Researcher: How does a nanobody grip a patch of aromatic rings and prolines that is fringed with acidic side chains? It has to cover the nonpolar surface without burying unpaired charges. That is the problem posed by this bacterial cyclophilin-like domain-containing protein.

The target sequence: MNEYIQIKNQDKIVIYKLNHSQAARDLIALLPLNQEVENYAHNEKITYLPKKIKTQKTPLASGGITTLAYFEPWHNLVFYYDDFGPYPGLYELGQLVKGQENIKKLSGMIEISEYHEETSIEI

The starting nanobody: QVQLQESGGGLVQAGGSLRLSCAVSGSISSLKSVGWYRQAPGKQREFVASIFSNGYILYRDSVKGRFTISRDNAKNTVYLQMNSLKPEDTAVYYCNAPYPGGSIFNEKDYYWGQGTQVTVSS

Backbone model:
Amino acid sequence: MNEYIQIKNQDKIVIYKLNHSQAARDLIALLPLNQEVENYAHNEKITYLPKKIKTQKTPLASGGITTLAYFEPWHNLVFYYDDFGPYPGLYELGQLVKGQENIKKLSGMIEISEYHEETSIEI
Amino acid sequence: QVQLQESGGGLVQAGGSLRLSCAVSGSISSLKSVGWYRQAPGKQREFVASIFSNGYILYRDSVKGRFTISRDNAKNTVYLQMNSLKPEDTAVYYCNAPYPGGSIFNEKDYYWGQGTQVTVSS
């Protein structure tokens, strides 16, 4: 099972390592996606998924500045670039591996796809 | 500017019911969500329930199946029907809502009511 996803926005690349949750598996099953990314608040970028994903046995997001999360009430992914607190319905899907400087700069259309690598994610 | 006013608190025996109301000054339909938090003496304030503008509802696990949140847009009011009350539900219940432009994930971005006391005797 591939554990990594890539967010591509023109020349900007962001890579997350997914956890082993049901929601992470459901997200992979929807890829690839081409979505508009939006600003929300002062600490996150969001994109709406085409359908709800299952959150059973999925850990709640509990903070950190580079979390990939899913907000169940709005069916959106959340790309954090600054700290946040826990909230009901906010689930953790994974953590950043590469491209922290690019998260805040994501804009317009993004491509979300599985990231496959013959070597480790050390790039 | 939005003001929130709770009502409906009181003393009730364990197993009983109460219905809380939160009157919203202004259009409730323009708020992303309206919810309820509670705080017992000496404890941190904790989430109870929330209803979103798209109709989605969240509950704290310990109240799911016993409490029901609902919204009446015509009356600009959110309700919390509390059934099968337990002594551990004793707390001040606060209505809240995020202000426009604020984050629903940041409690400092919320309007808060003054609270209404719920006391459940064993």
């Amino acid at each position: 099972m591939n554990e990594y996803i890539q967010i591509k926005n023109q020349d900007k690349i962001v890579i997350y390592k997914l956890n082993h949750s049901q929601a992470a598996r459901d997200l992979i099953a929807l890829l690839p996606l081409n979505q508009e990314v939006e600003n929300y608040a002062h600490n996150e970028k969001i994109t709406y998924l085409p359908k709800k994903i299952k959150t059973q046995k999925t850990p709640l997001a509990s903070g950190g500045i580079t979390t990939l999360a899913y907000f169940e009430p709005w069916h959106n992914l959340v790309f954090y670039y600054d700290d946040f607190g826990p909230y009901p319905g906010l689930y953790e899907l994974g953590q950043l591996v590469k491209g922290q400087e690019n998260i805040k700069k994501l804009s317009g259309m993004i491509e979300i796809s599985e990231y496959h690598e013959e070597t480790s994610i050390e790039i | 500017q939005v003001q929130l006013q709770e009502s409906g608190g009181g003393l009730v025996q364990a197993g009983g019911s109460l219905r809380l109301s939160c009157a919203v000054s202004g259009s409730i339909s323009s708020l992303k969500s309206v919810g309820w938090y509670r705080q017992a003496p000496g404890k941190q304030r904790e989430f109870v329930a929330s209803i979103f503008s798209n109709g989605y509802i969240l509950y704290r696990d310990s109240v799911k199946g016993r409490f029901t949140i609902s919204r009446d847009n015509a009356k600009n009011t959110v309700y919390l029907q509390m059934n099968s009350l337990k002594p551990e539900d004793t707390a001040v219940y606060y209505c809240n809502a995020p202000y426009p432009g604020g984050s629903i994930f940041n409690e400092k971005d919320y309007y808060w009511g003054q609270g209404t006391q719920v006391t459940v005797s064993s």

Modeller: All structures and binding outcomes here are computed predictions, not experimental measurements. Residues are numbered sequentially along each chain, not by an antibody scheme. Every substitution is in the binder, and each trial is compared with the baseline, the best design so far.

Researcher: What does Y56H/S103I do?

Modeller: In CDR2, Tyr56 hydrogen-bonds to the target's Glu72 and rests against its Pro73, while Ser103 in CDR3 grazes target Tyr40 and Ala41. Predicted affinity is much lower, and no reliable binding geometry emerges. The shorter histidine may fail to reach Glu72, though either substitution could be responsible.

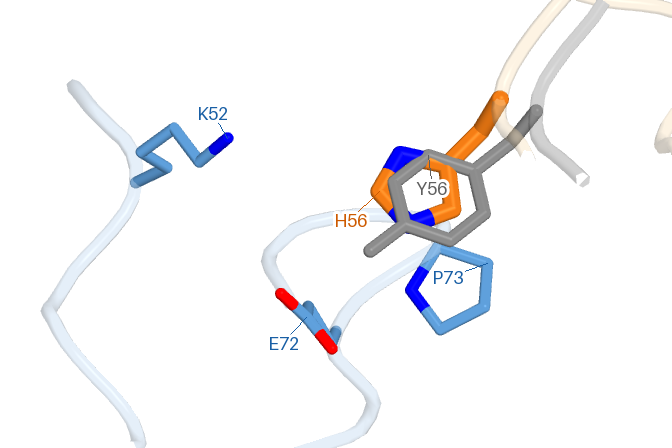
Y56H beside target Glu72 and Pro73, with the old side chain gray, the new one orange and target residues blue. The close-ups each come from a single predicted structure, whose polar contacts are dashed; the discussion ignores those that don't recur across predictions.

Researcher: And L58Q/I104E?

Modeller: Binder Leu58 touches target Pro73 and Pro88. Binder Ile104 lies against target Phe71 and Trp74, its backbone hydrogen-bonded to Tyr40. This is a far poorer predicted binder, with no dependable placement. Both substitutions bring polar groups to nonpolar surfaces, where shedding water is probably costly.

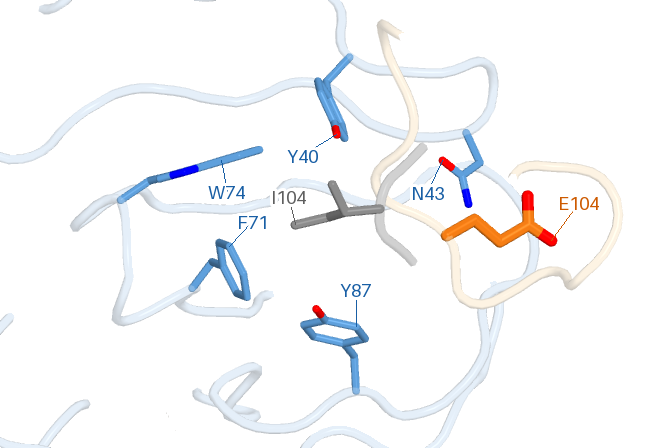
I104E laid onto the baseline's pose, near target Tyr40, Phe71 and Trp74.

Researcher: How about I104V/F105L?

Modeller: This shortens Ile104 and replaces its neighbour Phe105, which contacts target Tyr40, Glu44, Phe71 and Tyr87. Predicted affinity is about the same, so the baseline stays. Valine keeps the isoleucine's contacts, and leucine meets target Phe71, Tyr87 and Leu90. Smaller hydrophobic side chains apparently suffice here.

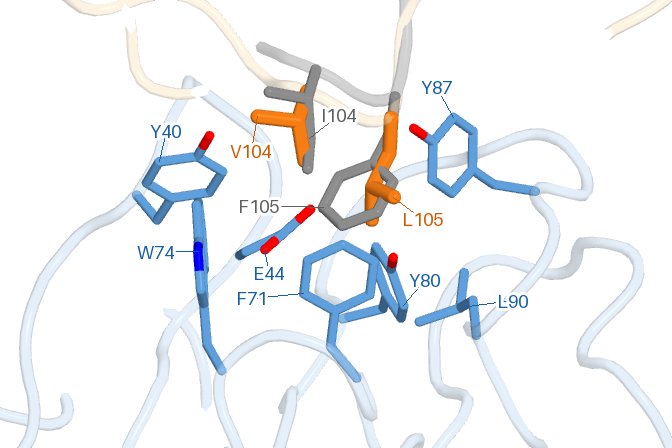
I104V and F105L among target Phe71, Trp74, Tyr87 and Leu90.

Researcher: What happens with K32Q/S50Y?

Modeller: Lys32 in CDR1 leans on target Trp74, and Ser50 in CDR2 just brushes target Tyr87. Predicted affinity is essentially unchanged, and neither substitution is kept. The glutamine retains the Trp74 contact and hydrogen-bonds to target Tyr40, while the new tyrosine lies against Tyr87. Binder Phe52 loses its contact with Trp74, so gains and losses may cancel.

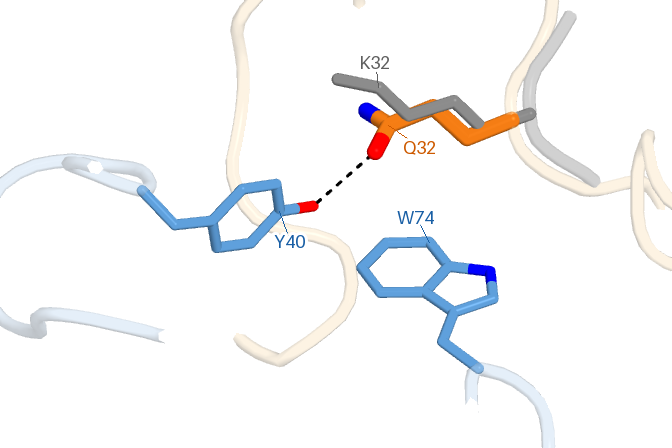
K32Q with target Tyr40 and Trp74.

Researcher: What about G102D/S103P?

Modeller: Both CDR3 residues skim target Tyr40, and the serine also skims Ala41. The variant is a much poorer predicted binder and cannot be placed reliably. Losing glycine and adding proline both restrict the backbone, and aspartate adds charge near an acidic surface. Any of these could matter.

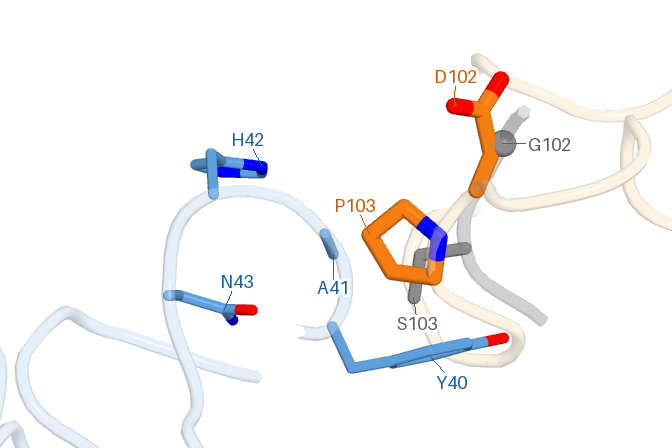
G102D and S103P near target Tyr40, Ala41 and His42.

Researcher: How does S50N/L58F fare?

Modeller: Binder Ser50 has only its glancing contact with target Tyr87, while Leu58 sits against the two target prolines, Pro73 and Pro88. Predicted affinity is far lower, with no trustworthy complex. A rigid phenyl ring might crowd the prolines, but the asparagine's effect cannot be separated.

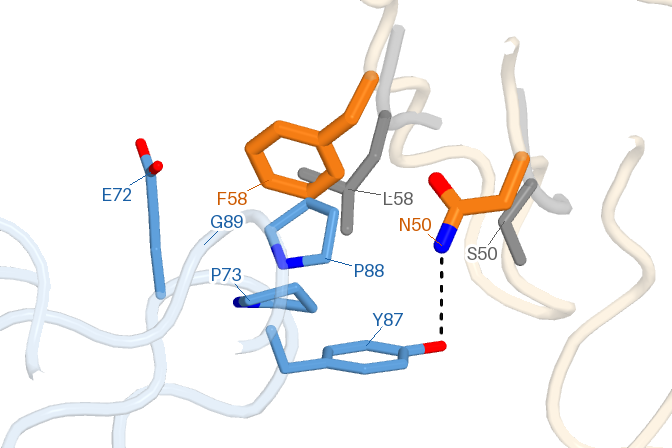
S50N and L58F facing target Pro73, Tyr87 and Pro88.

Researcher: And Y56D/Y110D?

Modeller: Binder Tyr56 engages target Glu72 and Pro73, and Tyr110 in CDR3 lightly touches target Tyr87. The result is a far poorer predicted binder whose position is uncertain. Aspartate at 56 would remove a ring from Pro73 and probably repel Glu72, although the other substitution may contribute.

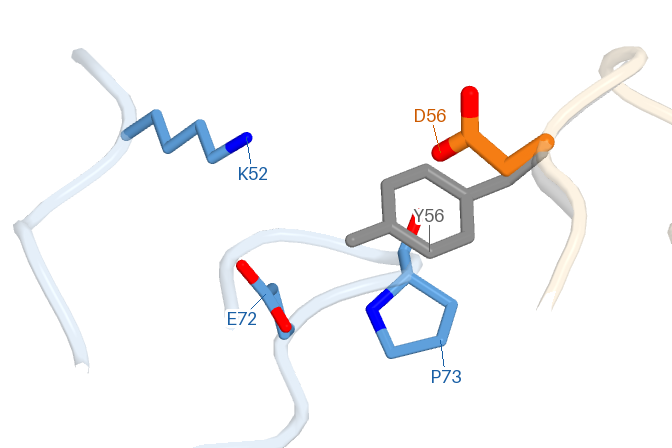
Y56D laid onto the baseline's pose, near target Glu72 and Pro73.

Researcher: What comes of L58V/G102E?

Modeller: The leucine spans target Pro73 and Pro88, and the glycine grazes target Tyr40. Predicted affinity is much lower, again without a convincing binding mode. Valine may fit the prolines poorly, or position 102 may reject acidic side chains. The starting design remains the baseline.

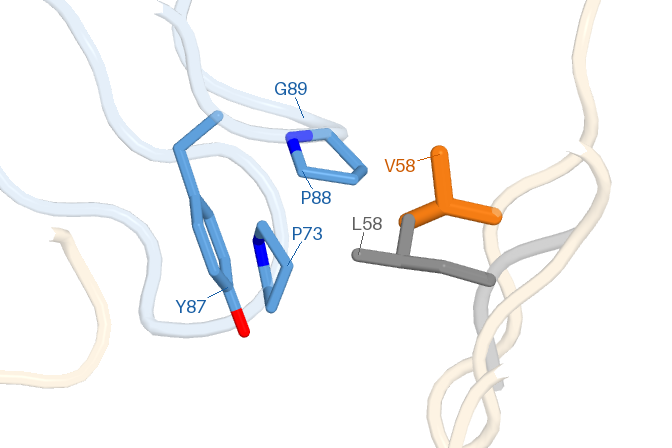
L58V near target Pro73 and Pro88.

Researcher: What does S50L/G102A give?

Modeller: The serine and glycine make only marginal contacts, with target Tyr87 and Tyr40 respectively. This is a better predicted binder and becomes the baseline. Binder Leu50 now lies against target Tyr87 and Pro88, while the alanine still only grazes Tyr40. Target Tyr87 also gains a contact from binder Ile104 and a hydrogen bond from binder Tyr110, though binder Phe52 leaves target Trp74. Extra nonpolar burial or a less flexible CDR3 could explain the gain.

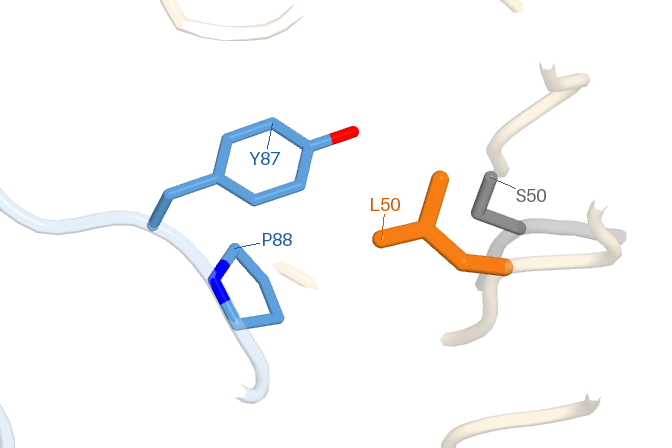
S50L with target Tyr87 and Pro88.

Researcher: From there, what about F52W/F105I?

Modeller: Binder Phe52 rests on target Phe71 and Pro73, and binder Phe105 on target Tyr40, Glu44, Phe71 and Tyr87. Predicted affinity is far lower, and the arrangement is unreliable. Since position 105 has tolerated leucine, crowding by tryptophan at 52 is plausible, but isoleucine's different branching could also hurt.

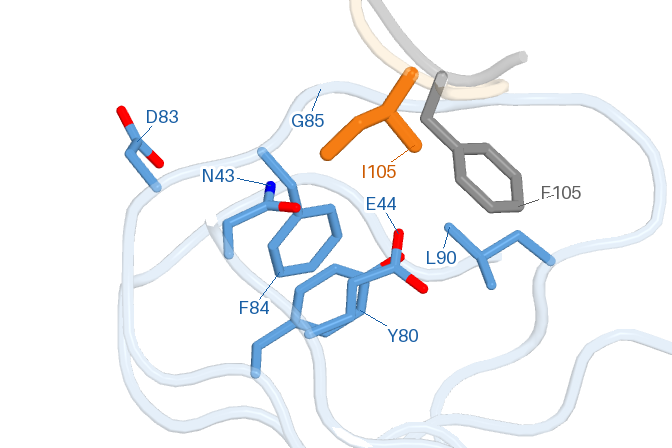
F105I near target Glu44, Phe84 and Leu90.

Researcher: And L50S/N106D?

Modeller: Binder Leu50 covers target Tyr87 and Pro88, whereas Asn106 in CDR3 has no lasting target contact. Predicted affinity hardly moves, so the baseline stands. Neither new residue touches the target consistently. The contacts do not explain why losing leucine costs so little, which cautions against crediting it alone for the earlier gain.

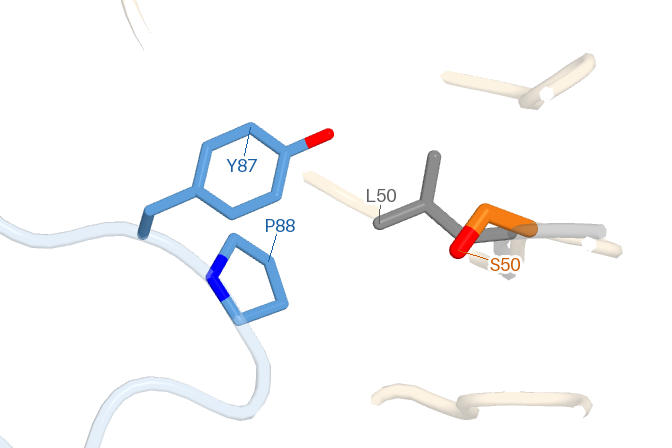
L50S beside target Tyr87 and Pro88.

Researcher: How does F52W/I104M compare?

Modeller: The phenylalanine contacts target Phe71 and Pro73. The isoleucine contacts target Phe71, Trp74 and Tyr87, with its backbone bonded to Tyr40. The pair makes a much poorer predicted binder, lacking a dependable fit. Both trials containing F52W fare badly, which suggests limited room at 52 without proving it.

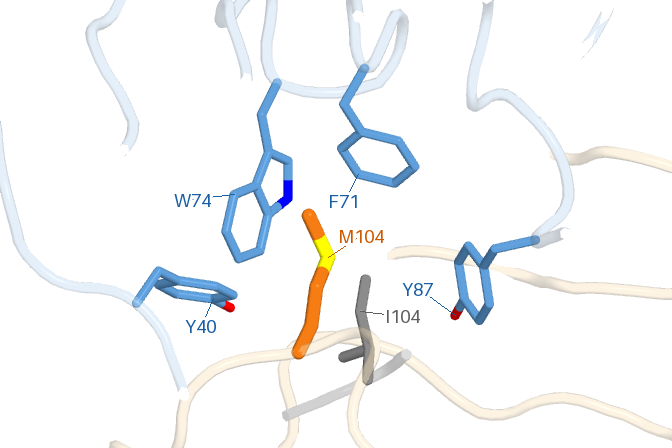
I104M among target Tyr40, Phe71, Trp74 and Tyr87.

Researcher: What about L50M/Y110D?

Modeller: Both old residues engage target Tyr87, the leucine by lying against it and Pro88, the tyrosine through a hydrogen bond. Predicted affinity is much lower. Methionine scarcely reaches Tyr87, and aspartate makes no steady contact. Loosening both holds on that ring while adding negative charge is a likely cause.

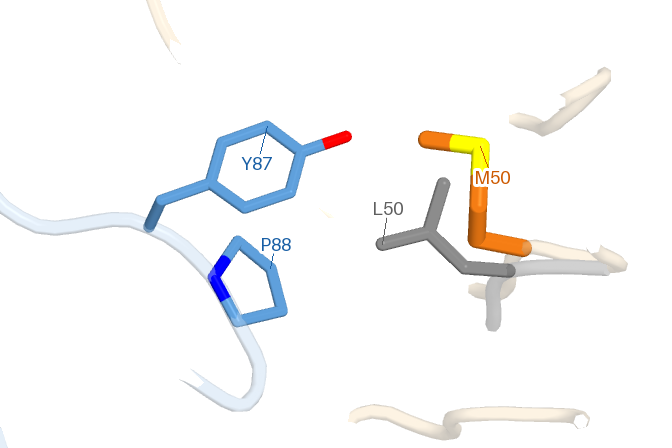
L50M near target Tyr87 and Pro88.

Researcher: What happens with S103P/I104L?

Modeller: Binder Ser103 now rests against target Tyr40 and Ala41. The isoleucine touches target Phe71, Trp74 and Tyr87 and has its backbone bond to Tyr40. Predicted affinity is higher, and both substitutions join the baseline. Proline meets target Ala41 and His42, and leucine keeps the ring contacts but loses the hydrogen bond. Binder Phe105 shifts from target Tyr40, Phe71 and Tyr87 to Phe84 and Gly85. The pair seems to reseat CDR3, so the earlier loss with G102D/S103P may reflect the aspartate or the different surrounding sequence.

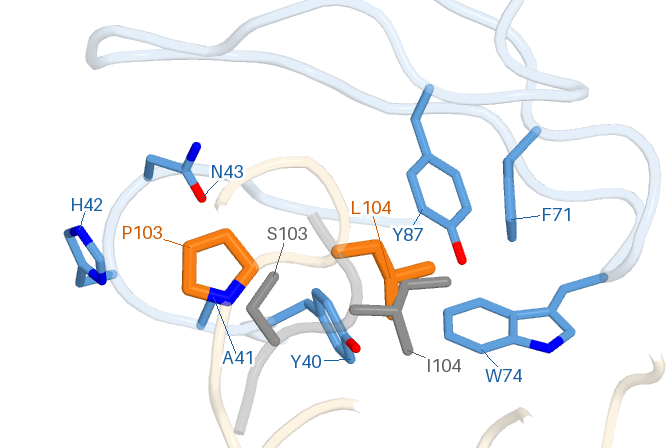
S103P and I104L with target Ala41, His42, Phe71 and Trp74.

Researcher: And K32Y/L104I?

Modeller: Binder Lys32 lies against target Tyr40 and Trp74, and binder Leu104 against target Phe71, Trp74 and Tyr87. This is a far poorer predicted binder. The new tyrosine contacts Phe71 and Trp74, hydrogen-bonding to the latter, while isoleucine is left with Tyr40 and Tyr87. Isoleucine serves in earlier baselines, so the tyrosine may be displacing it, or it may sit badly after proline.

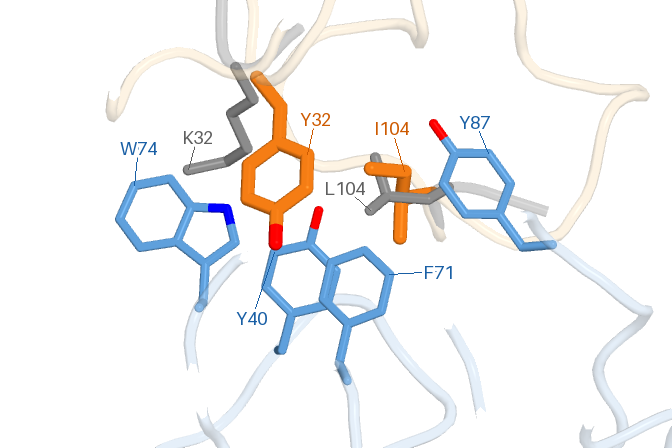
K32Y and L104I among target Tyr40, Phe71, Trp74 and Tyr87.

Researcher: What does S33A/L104W do?

Modeller: Ser33 in CDR1 only brushes target Tyr87, while the leucine touches target Phe71, Trp74 and Tyr87. Predicted affinity is higher, and the pair is kept. Tryptophan reaches all those rings plus target Tyr40, and alanine has no persistent contact. Binder Lys32 gives up Trp74 and hydrogen-bonds to Tyr40, while binder Asn54 picks up Trp74. The broad indole probably fills the aromatic cluster better, though an indirect effect of alanine remains possible.

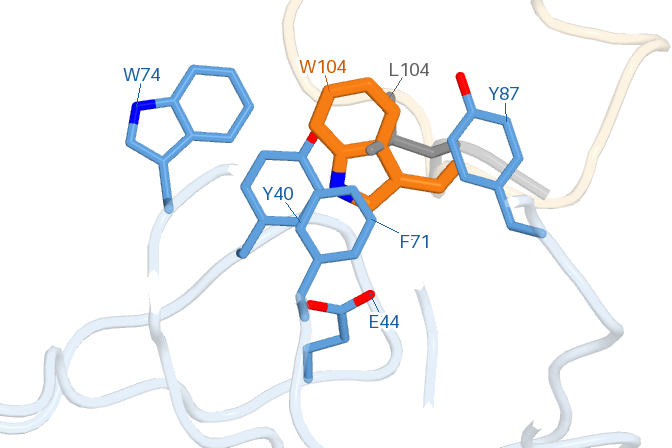
L104W among target Tyr40, Phe71, Trp74 and Tyr87.

Researcher: Which design is best overall?

Modeller: The one carrying S33A/S50L/G102A/S103P/I104W. It is a far better predicted binder than the start, with a confidently modelled interface.

Its sequence: QVQLQESGGGLVQAGGSLRLSCAVSGSISSLKAVGWYRQAPGKQREFVALIFSNGYILYRDSVKGRFTISRDNAKNTVYLQMNSLKPEDTAVYYCNAPYPGAPWFNEKDYYWGQGTQVTVSS

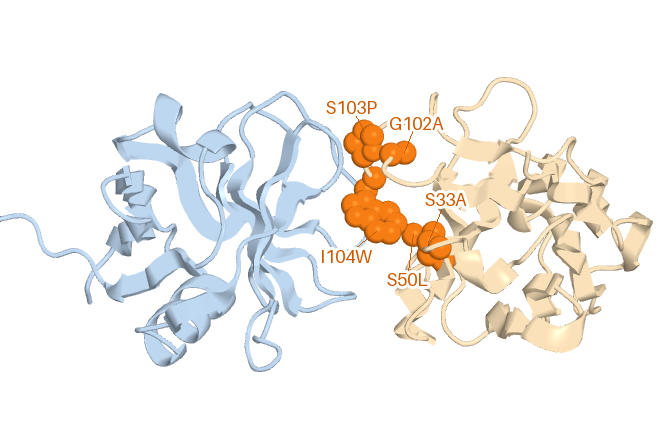
The whole final complex, with the target pale blue, the binder pale orange and side chains that differ from the start as orange spheres.

Researcher: So what does this target want from a binder?

Modeller: The predictions favor a hydrophobic side chain at binder position 104, tryptophan in the best design, set among target Tyr40, Phe71, Trp74 and Tyr87. Around it, binder Ala102 offers a backbone hydrogen bond to target Tyr40, binder Pro103 covers target Ala41 and His42, and binder Phe105 lies along target Asp83 to Gly85.

In CDR2, they favor keeping Phe52 against the aromatic cluster, with Leu50 and Leu58 joining framework Phe47 around target Pro88. Polar groups fit where they have partners: binder Tyr56 with target Glu72, binder Asn54 with the backbone of target Pro73, and binder Lys32 with target Tyr40.

They disfavor designs with acidic residues at binder positions 56, 102, 104 or 110, tryptophan at 52, tyrosine at 32, or the tested replacements of Tyr56 and Leu58. Because every trial pairs its substitutions, these preferences for single positions remain inferences.